User: The target is an AraC family transcriptional regulator from Cytophagales, possibly a single domain of it.

Target sequence: MKLLSITDFKDYSFDKKCDVVTIYSNYIMHREFPNGKAYLYHTGSFFIEVLYSSLHRKIQTINAFDDVRMLAPYAETVSLADLNF

Starting nanobody, numbered sequentially along the chain: EVKLVESGGGLVQPGGSLRLSCAASGSLSRFFLVGWYRQTPGKQRDLVADILNSGNTNYGDSVKGRFTISRDNTKNTVYLQMNSLKPEDTAVYYCYGLYTSNKDYWGQGTQVTVSS

Co-folded model of the target and the binder:
């Protein structure tokens, strides 16, 4: 299977980014914030964070990153050794 | 075209159980999340439960431990198993879905009545 590059993903439209999240990525975990959740996914080569507003019932943002330091908000609930890349 | 159709509502005694079904006419896998809301007259629709394509679930506080949401992508159907029903669970239950384009889809609703 071809690996999707983070550079290509960042240039995708919102709709295409949603397709990658829902169809071509694997859910890892989530974290809570007021009136919503941040959902973390992995595509096989990079991470995607989806900010969902439960107040508005809308996806607010879809952000991609490949720097593991960006996992810091999630690390308090999960050992990094448990995230198999 | 996406359409959500509920079934399984009805009259049940306190302590009883019901299973609601929501059939999607399109691919259920294209939804970011699907779930159930309920509404009594004069009030806003309240979240009952939702489930992501990943299987991650969320429940309203009043139903935790009694209701279970599940999905079957091969049947394009979402289920709500409702156990230990109480009179306060009486409401119209709506299937809800958030599609890939941030589009909301609502079913027509199914009445659940819990009464002796």
């Amino acid at each position: 299977m071809k690996l999707l590059s983070i550079t290509d993903f960042k240039d995708y439209s919102f709709d295409k980014k949603c397709d990658v999240v829902t169809i071509y990525s694997n859910y890892i975990m989530h974290r809570e914030f007021p009136n919503g959740k941040a959902y973390l996914y992995h595509t096989g080569s990079f991470f995607i964070e989806v900010l969902y507003s439960s107040l508005h019932r809308k996806i607010q943002t879809i952000n991609a990153f490949d720097d593991v330091r960006m996992l810091a908000p999630y690390a308090e609930t999960v050992s990094l050794a448990d995230l198999n890349f | 075209e996406v359409k959500l159709v509920e079934s399984g509502g009805g009259l049940v005694q306190p302590g009883g159980s019901l299973r609601l079904s929501c059939a999607a006419s399109g691919s259920l896998s294209r939804f970011f999340l699907v779930g159930w809301y309920r509404q009594t007259p004069g009030k806003q629709r309240d979240l009952v439960a939702d489930i992501l394509n990943s299987g991650n679930t969320n429940y309203g506080d009043s139903v935790k431990g009694r209701f279970t949401i599940s999905r079957d992508n091969t049947k394009n159907t979402v289920y709500l198993q409702m156990n230990s029903l109480k009179p306060e669970d009486t409401a119209v239950y709506y299937c809800y879905g958030l599609y890939t384009s941030n589009k909301d889809y609502w079913g027509q609703g199914t009445q659940v009545t819990v009464s002796s």

Reply: All structures and binding outcomes here are computed predictions, not measurements.

User: Is the F32L, L98I variant predicted to be the better binder?

Reply: No, predicted far worse, with no reliable placement on the target. In the parent sequence, CDR1's Phe32 sits against the target's Thr22, Tyr39, Val50, Tyr52 and Ile59, and CDR3's Leu98 also meets Tyr52. Leucine may underfill that largely hydrophobic patch, though either edit could be responsible.

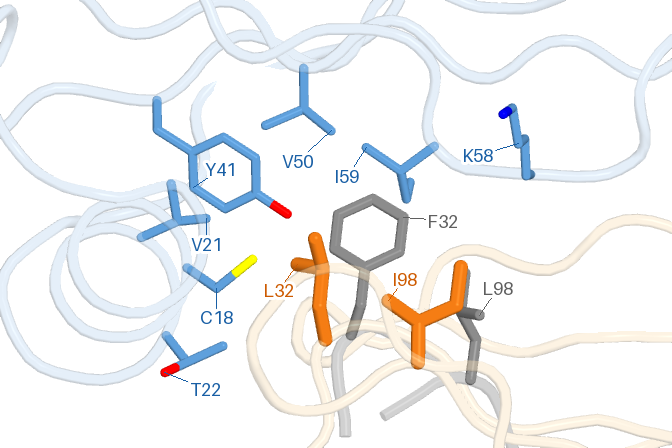
F32L and L98I near target Val21, Thr22, Val50 and Ile59, with old side chains gray, new ones orange and target residues blue. Dashes in these pictures mark polar contacts in a single prediction; the discussion ignores those that don't recur across predictions.

User: Should I expect N56V with K103R to boost binding?

Reply: Yes, a boost is likely, and both edits enter the parent sequence. In CDR2, Val56 gives up asparagine's hydrogen bond to target Tyr27 but still rests against it, so a nonpolar neighbor may suit that ring. CDR3's position 103 has no stable contact before or after.

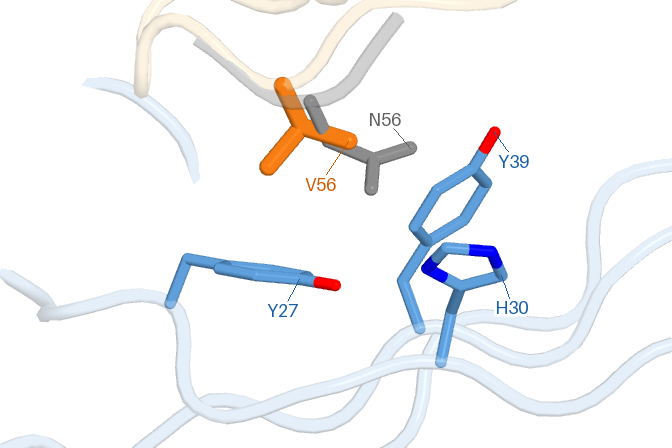
N56V beside target Tyr27, His30 and Tyr39.

User: Say whether S54M with N58K raises binding.

Reply: It doesn't; predicted binding drops sharply, and the complex becomes uncertain. In CDR2, Ser54 lies against target Tyr27, and Asn58 grazes target Lys37. Methionine may crowd the first site, while lysine would bring like charges together at the second.

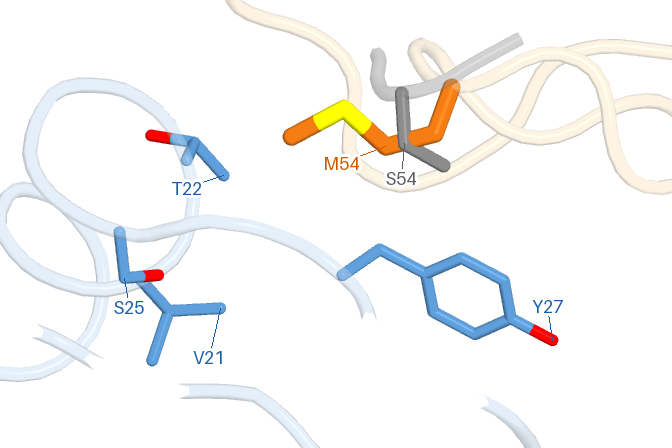
S54M near target Val21, Thr22, Ser25 and Tyr27.

User: Is the R30K, S101E, N102F variant predicted to bind better?

Reply: No, predicted far worse, without a trustworthy pose. The parent's Arg30 forms a salt bridge with target Asp19, Ser101 hydrogen-bonds to target Asp15, and Asn102 bonds to the backbone of target Ile59. Glutamate could repel Asp15, and phenylalanine's side chain cannot replace asparagine's hydrogen bond.

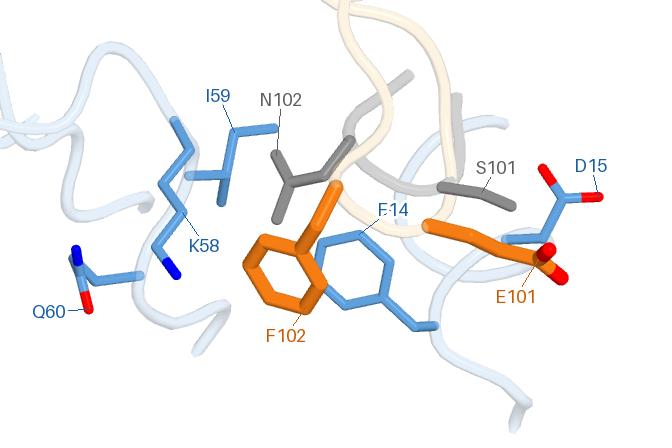
N102F and S101E near target Phe14, Asp15, Lys58 and Ile59.

User: Should I expect a boost from L33Y, L52R and S101Y?

Reply: No, expect a steep decline, with no dependable binding position. The binder's Leu33 and Leu52 lean on target Tyr52 and Tyr39 respectively, while Ser101 bonds to target Asp15. All three replacements are larger, so crowding is plausible.

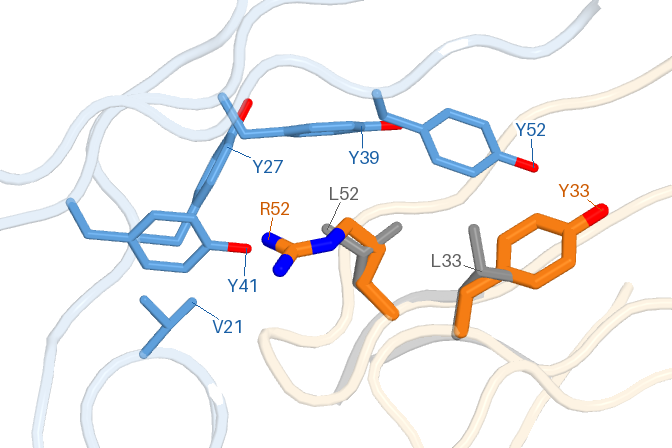
L52R and L33Y, laid onto the parent's pose, near target Tyr27, Tyr39, Tyr41 and Tyr52.

User: Say whether L52Y, Y96E and N102S together raise binding.

Reply: They don't; predicted binding falls heavily, and no clear pose emerges. CDR3's Tyr96 lies against target Arg57 and bonds to its backbone; glutamate offers a complementary charge but no ring. Serine may not span Asn102's contacts with target Phe14, Lys58 and Ile59, and tyrosine may fit poorly where Leu52 meets target Tyr39.

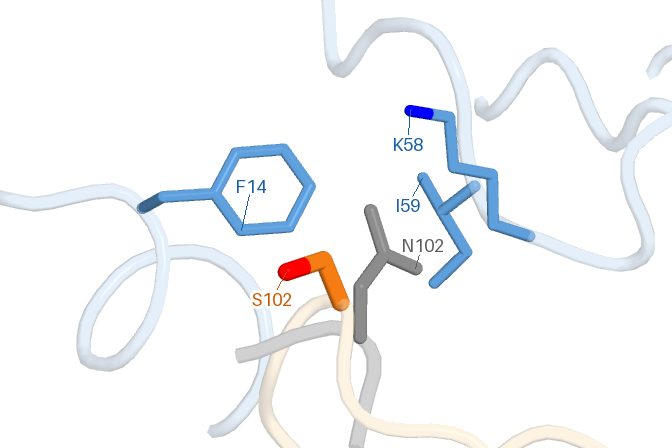
N102S near target Phe14, Lys58 and Ile59.

User: Is the R30G, F31I, F32Y variant predicted to be the better binder?

Reply: No, predicted far worse, and its placement is unresolved. Glycine cannot keep Arg30's salt bridge to target Asp19, and tyrosine adds a hydroxyl to Phe32's snug site. The binder's Phe31 only brushes target Thr22. These CDR1 effects cannot be separated.

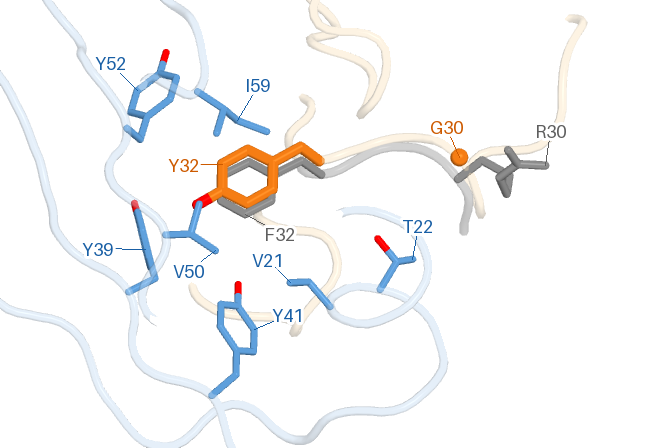
F32Y and R30G with target Val21, Thr22, Tyr39, Val50 and Tyr52.

User: Should I expect F32K with L98I to boost binding?

Reply: No, expect a large decline, with no credible docking. Lysine puts a charge where Phe32 meets the target's nonpolar Val21, Val50 and Ile59, which is probably costly. Isoleucine also branches closer to the backbone than Leu98, which touches target Tyr52 and Ile59.

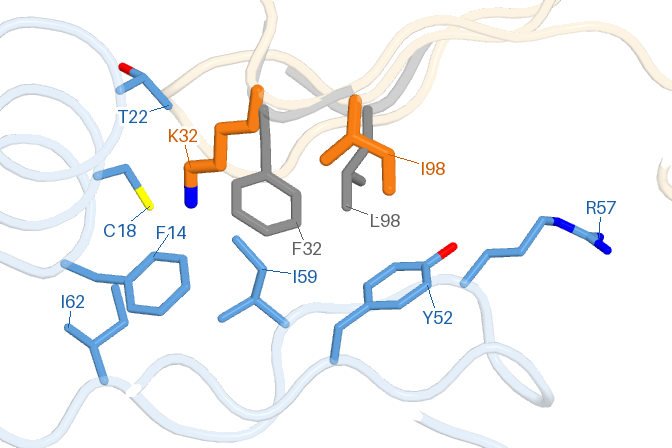
F32K and L98I, laid onto the parent's pose, near target Thr22, Tyr52 and Ile59.

User: Say whether R30K, F32P and L98F raise binding.

Reply: They don't; predicted binding is much lower, and the pose is undetermined. Proline removes Phe32's broad aromatic surface and constrains the loop. Phenylalanine at 98 may not fit beside target Tyr52, and Lys30 keeps the charge but perhaps not the reach for target Asp19.

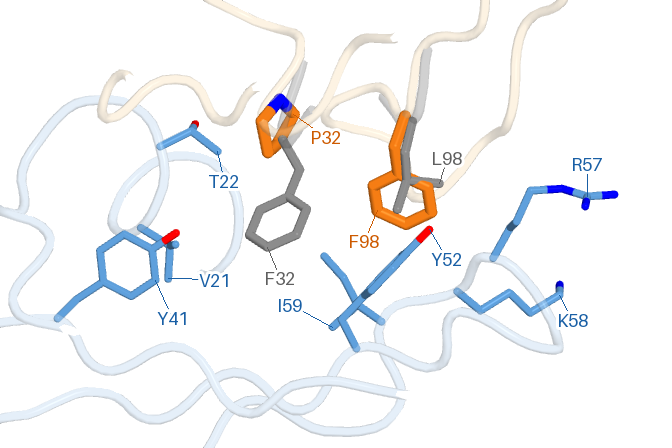
F32P and L98F, laid onto the parent's pose, near target Thr22, Tyr52 and Ile59.

User: Is the T100S, S101G variant predicted to bind better?

Reply: Yes, predicted better, and both edits join the parent sequence. Thr100 only skims the target helix, whereas Ser100 hydrogen-bonds to its Asp19 and the backbone of its Asp15. Gly101 loses serine's bonds to Asp15, but the binder's Arg103 now forms a salt bridge there, and its Ser29 backbone bonds to target Thr22. Smaller residues may let CDR3 settle against the acidic helix.

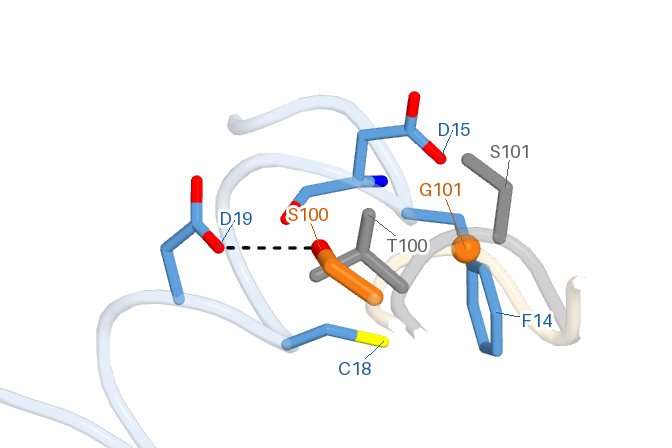
T100S and S101G beside target Phe14, Asp15, Cys18 and Asp19.

User: Should I expect S54Y with L98I to boost binding?

Reply: No, expect a steep decline. Tyr54 reaches beyond target Tyr27 and bonds to the target backbone at Val21, Thr22 and Ser25. However, Ile98 keeps target Tyr52 while losing Lys58, and the binder's Ser29 loses its bond to Thr22. The added contacts may come at the expense of the overall fit.

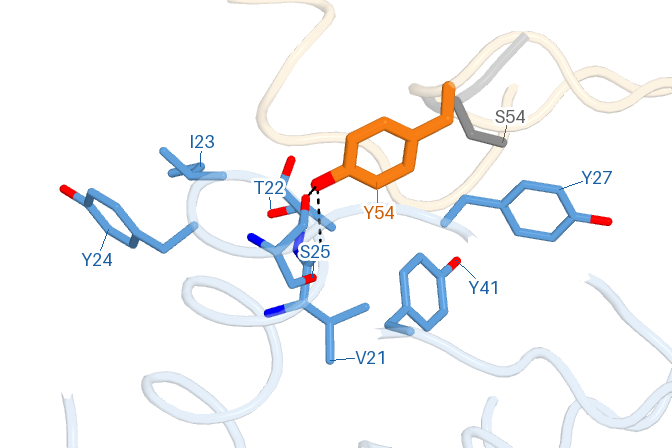
S54Y among target Val21, Thr22, Ser25, Tyr27 and Tyr41.

User: Say whether S29N with F32Y raises binding.

Reply: It doesn't; it lowers predicted binding. Asn29 keeps the backbone bond to target Thr22 and adds contact with Ile23. Tyr32 gains a hydrogen bond to target Tyr41 but leaves Tyr39 and Tyr52, suggesting that the hydroxyl shifts the ring away from useful aromatic partners.

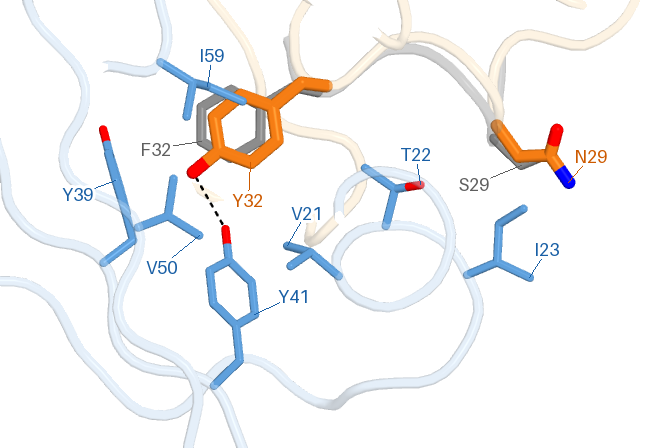
F32Y and S29N near target Thr22, Ile23, Tyr39 and Tyr41.

User: Is the L52H, S100Q variant predicted to be the better binder?

Reply: No, predicted far worse. His52 keeps target Tyr39, adds Tyr27 and bonds to Tyr41, while Gln100 keeps the bond to target Asp19 but loses Asp15's backbone. The binder's Ser29, Phe32 and Asn53 all lose contact with target Thr22, suggesting a wider shift.

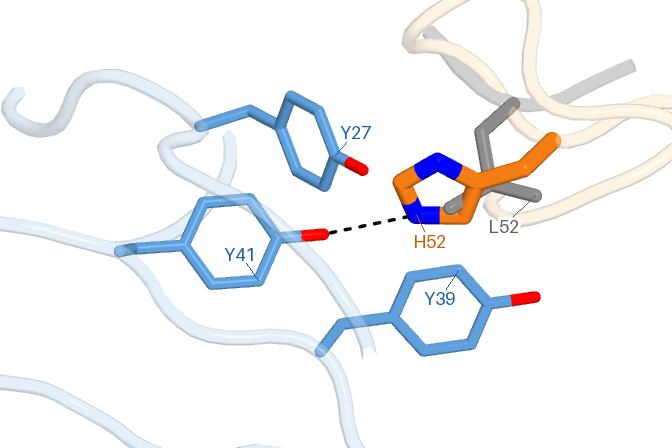
L52H beside target Tyr27, Tyr39 and Tyr41.

User: Should I expect a boost from L33I, V34I and S54A?

Reply: No, expect no change, so the parent sequence stays. Ile33 and Ala54 keep their predecessors' contacts with target Tyr52 and Tyr27 respectively, and position 34 still has no lasting contact. The binder's Phe32 also picks up target Tyr41. Serine's hydroxyl at 54 appears dispensable.

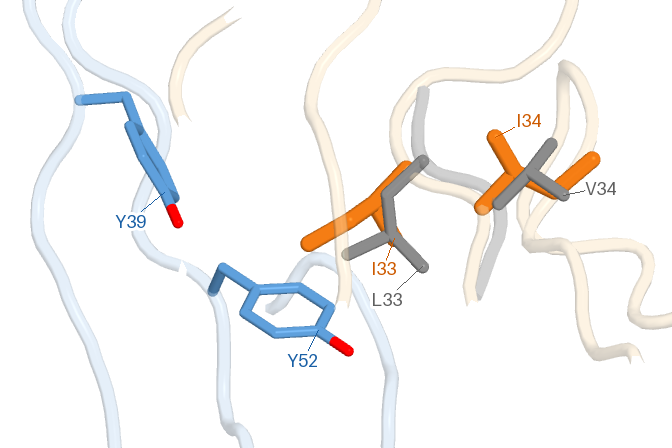
L33I and V34I with target Tyr39 and Tyr52.

User: Say whether F31D with S100V raises binding.

Reply: It doesn't; predicted binding drops greatly, leaving no convincing pose. Valine lacks the hydroxyl that suits Ser100 to target Asp15 and Asp19. Aspartate replaces Phe31, which lightly touches target Thr22, and adds negative charge near an already acidic helix. Either could hurt.

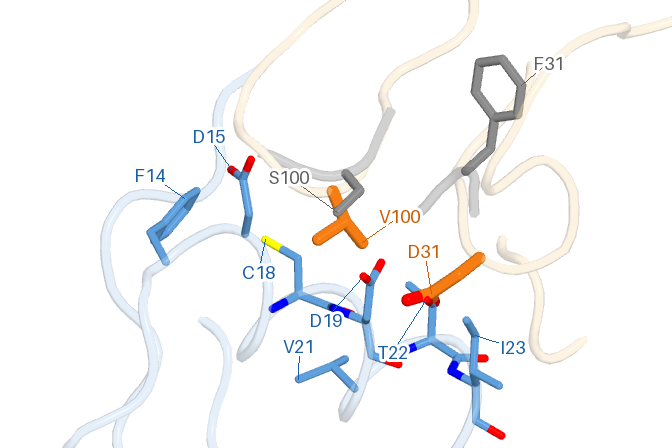
S100V and F31D, laid onto the parent's pose, near target Asp15, Asp19 and Thr22.

User: Is the L33I, N53S variant predicted to bind better?

Reply: No, predicted comparable, and neither edit is kept from this round. Ile33 again rests on target Tyr52. In CDR2, Ser53 only grazes target Thr22 instead of bonding to its backbone as asparagine does, so that bond seems nonessential.

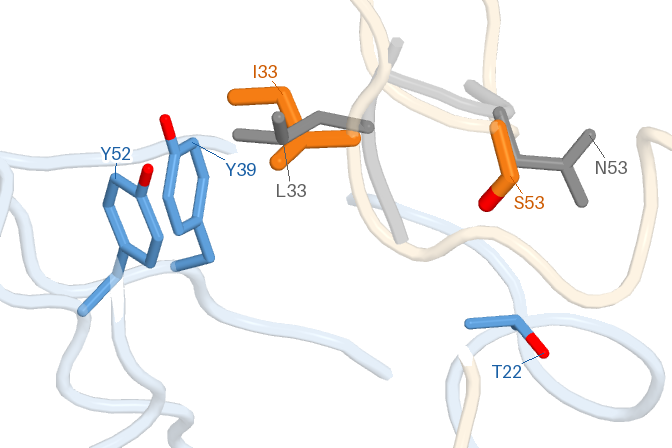
L33I and N53S with target Thr22, Tyr39 and Tyr52.

User: Should I expect N53S, S54A and Y96W to boost binding?

Reply: Yes, a boost is likely, and all three enter the parent sequence. Trp96 loses tyrosine's bond to the backbone of target Arg57 but stays against that residue, where a broader ring could favor cation–π packing. Ser53 gives up its bond to target Thr22, and Ala54 stays on target Tyr27. The binder's Phe32 gains target Tyr41, and its Leu52 gains Tyr27. N53S and S54A each appear in a neutral round, which points toward Trp96 without isolating it.

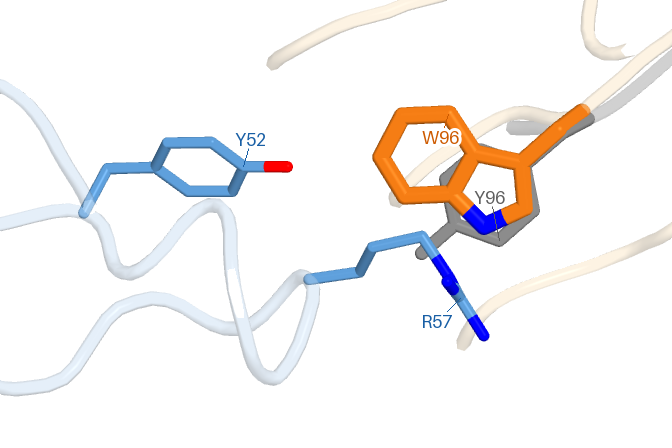
Y96W beside target Tyr52 and Arg57.

User: Say whether N58E, N102I and R103N raise binding.

Reply: They don't; they lower predicted binding. Glu58 turns a hydrogen bond with target Lys37 into a salt bridge, but Asn103 loses arginine's bridge to target Asp15. Ile102 touches target Phe14 and Asp15 while losing the hydrogen bonds to Lys58 and Ile59, and the binder's Phe32 leaves target Thr22 and Tyr52. These losses seem to outweigh the gains.

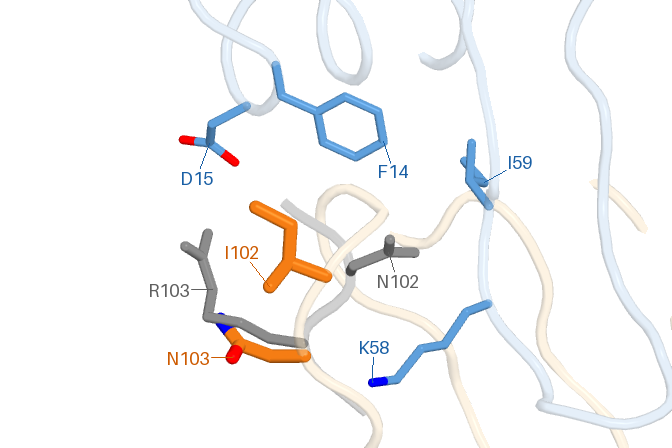
N102I and R103N near target Phe14, Asp15, Lys58 and Ile59.

User: Which design comes out best, and what does this target want?

Reply: The best carries N53S, S54A, N56V, Y96W, T100S, S101G and K103R. It has a confidently modelled interface and is predicted to bind far better than the start.

Final sequence: EVKLVESGGGLVQPGGSLRLSCAASGSLSRFFLVGWYRQTPGKQRDLVADILSAGVTNYGDSVKGRFTISRDNTKNTVYLQMNSLKPEDTAVYYCWGLYSGNRDYWGQGTQVTVSS

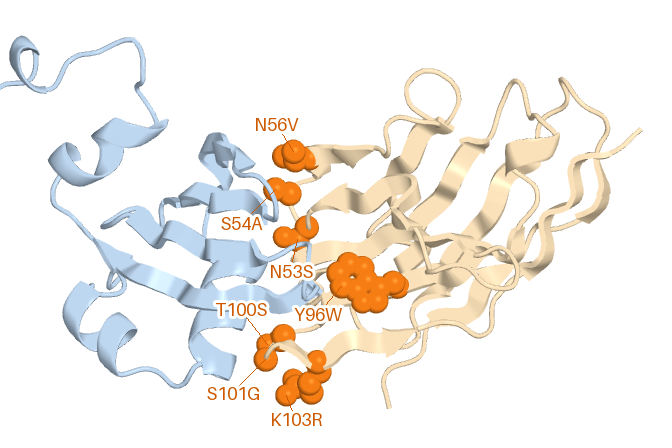
The whole final complex, with the target pale blue, the binder pale orange and side chains changed from the start as orange spheres.

The predictions favor Phe32 at the center, between the target's helix at Val21 and Thr22 and its sheet at Tyr39, Tyr41, Val50, Tyr52 and Ile59. Around it, they favor aliphatic binder residues on the target's tyrosines: leucine or isoleucine at 33, Leu52, Leu98, and compact Ala54 and Val56.

For the target's acidic Asp15 and Asp19, they favor Arg30, Arg103 and a small hydrogen-bonding Ser100 followed by Gly101. Binder Asn102 bonds to target Lys58 and Ile59, and Asn58 to target Lys37. Target Arg57 is met by aromatic rings: Trp96 and the framework's Tyr37 and Trp106.

They disfavor variants that replace Phe32, Leu52, Leu98 or Asn102, or that enlarge positions 54, 100 or 101. Because edits come in groups, each individual preference is an inference. A new hydrogen bond or salt bridge is not enough when established contacts are lost elsewhere.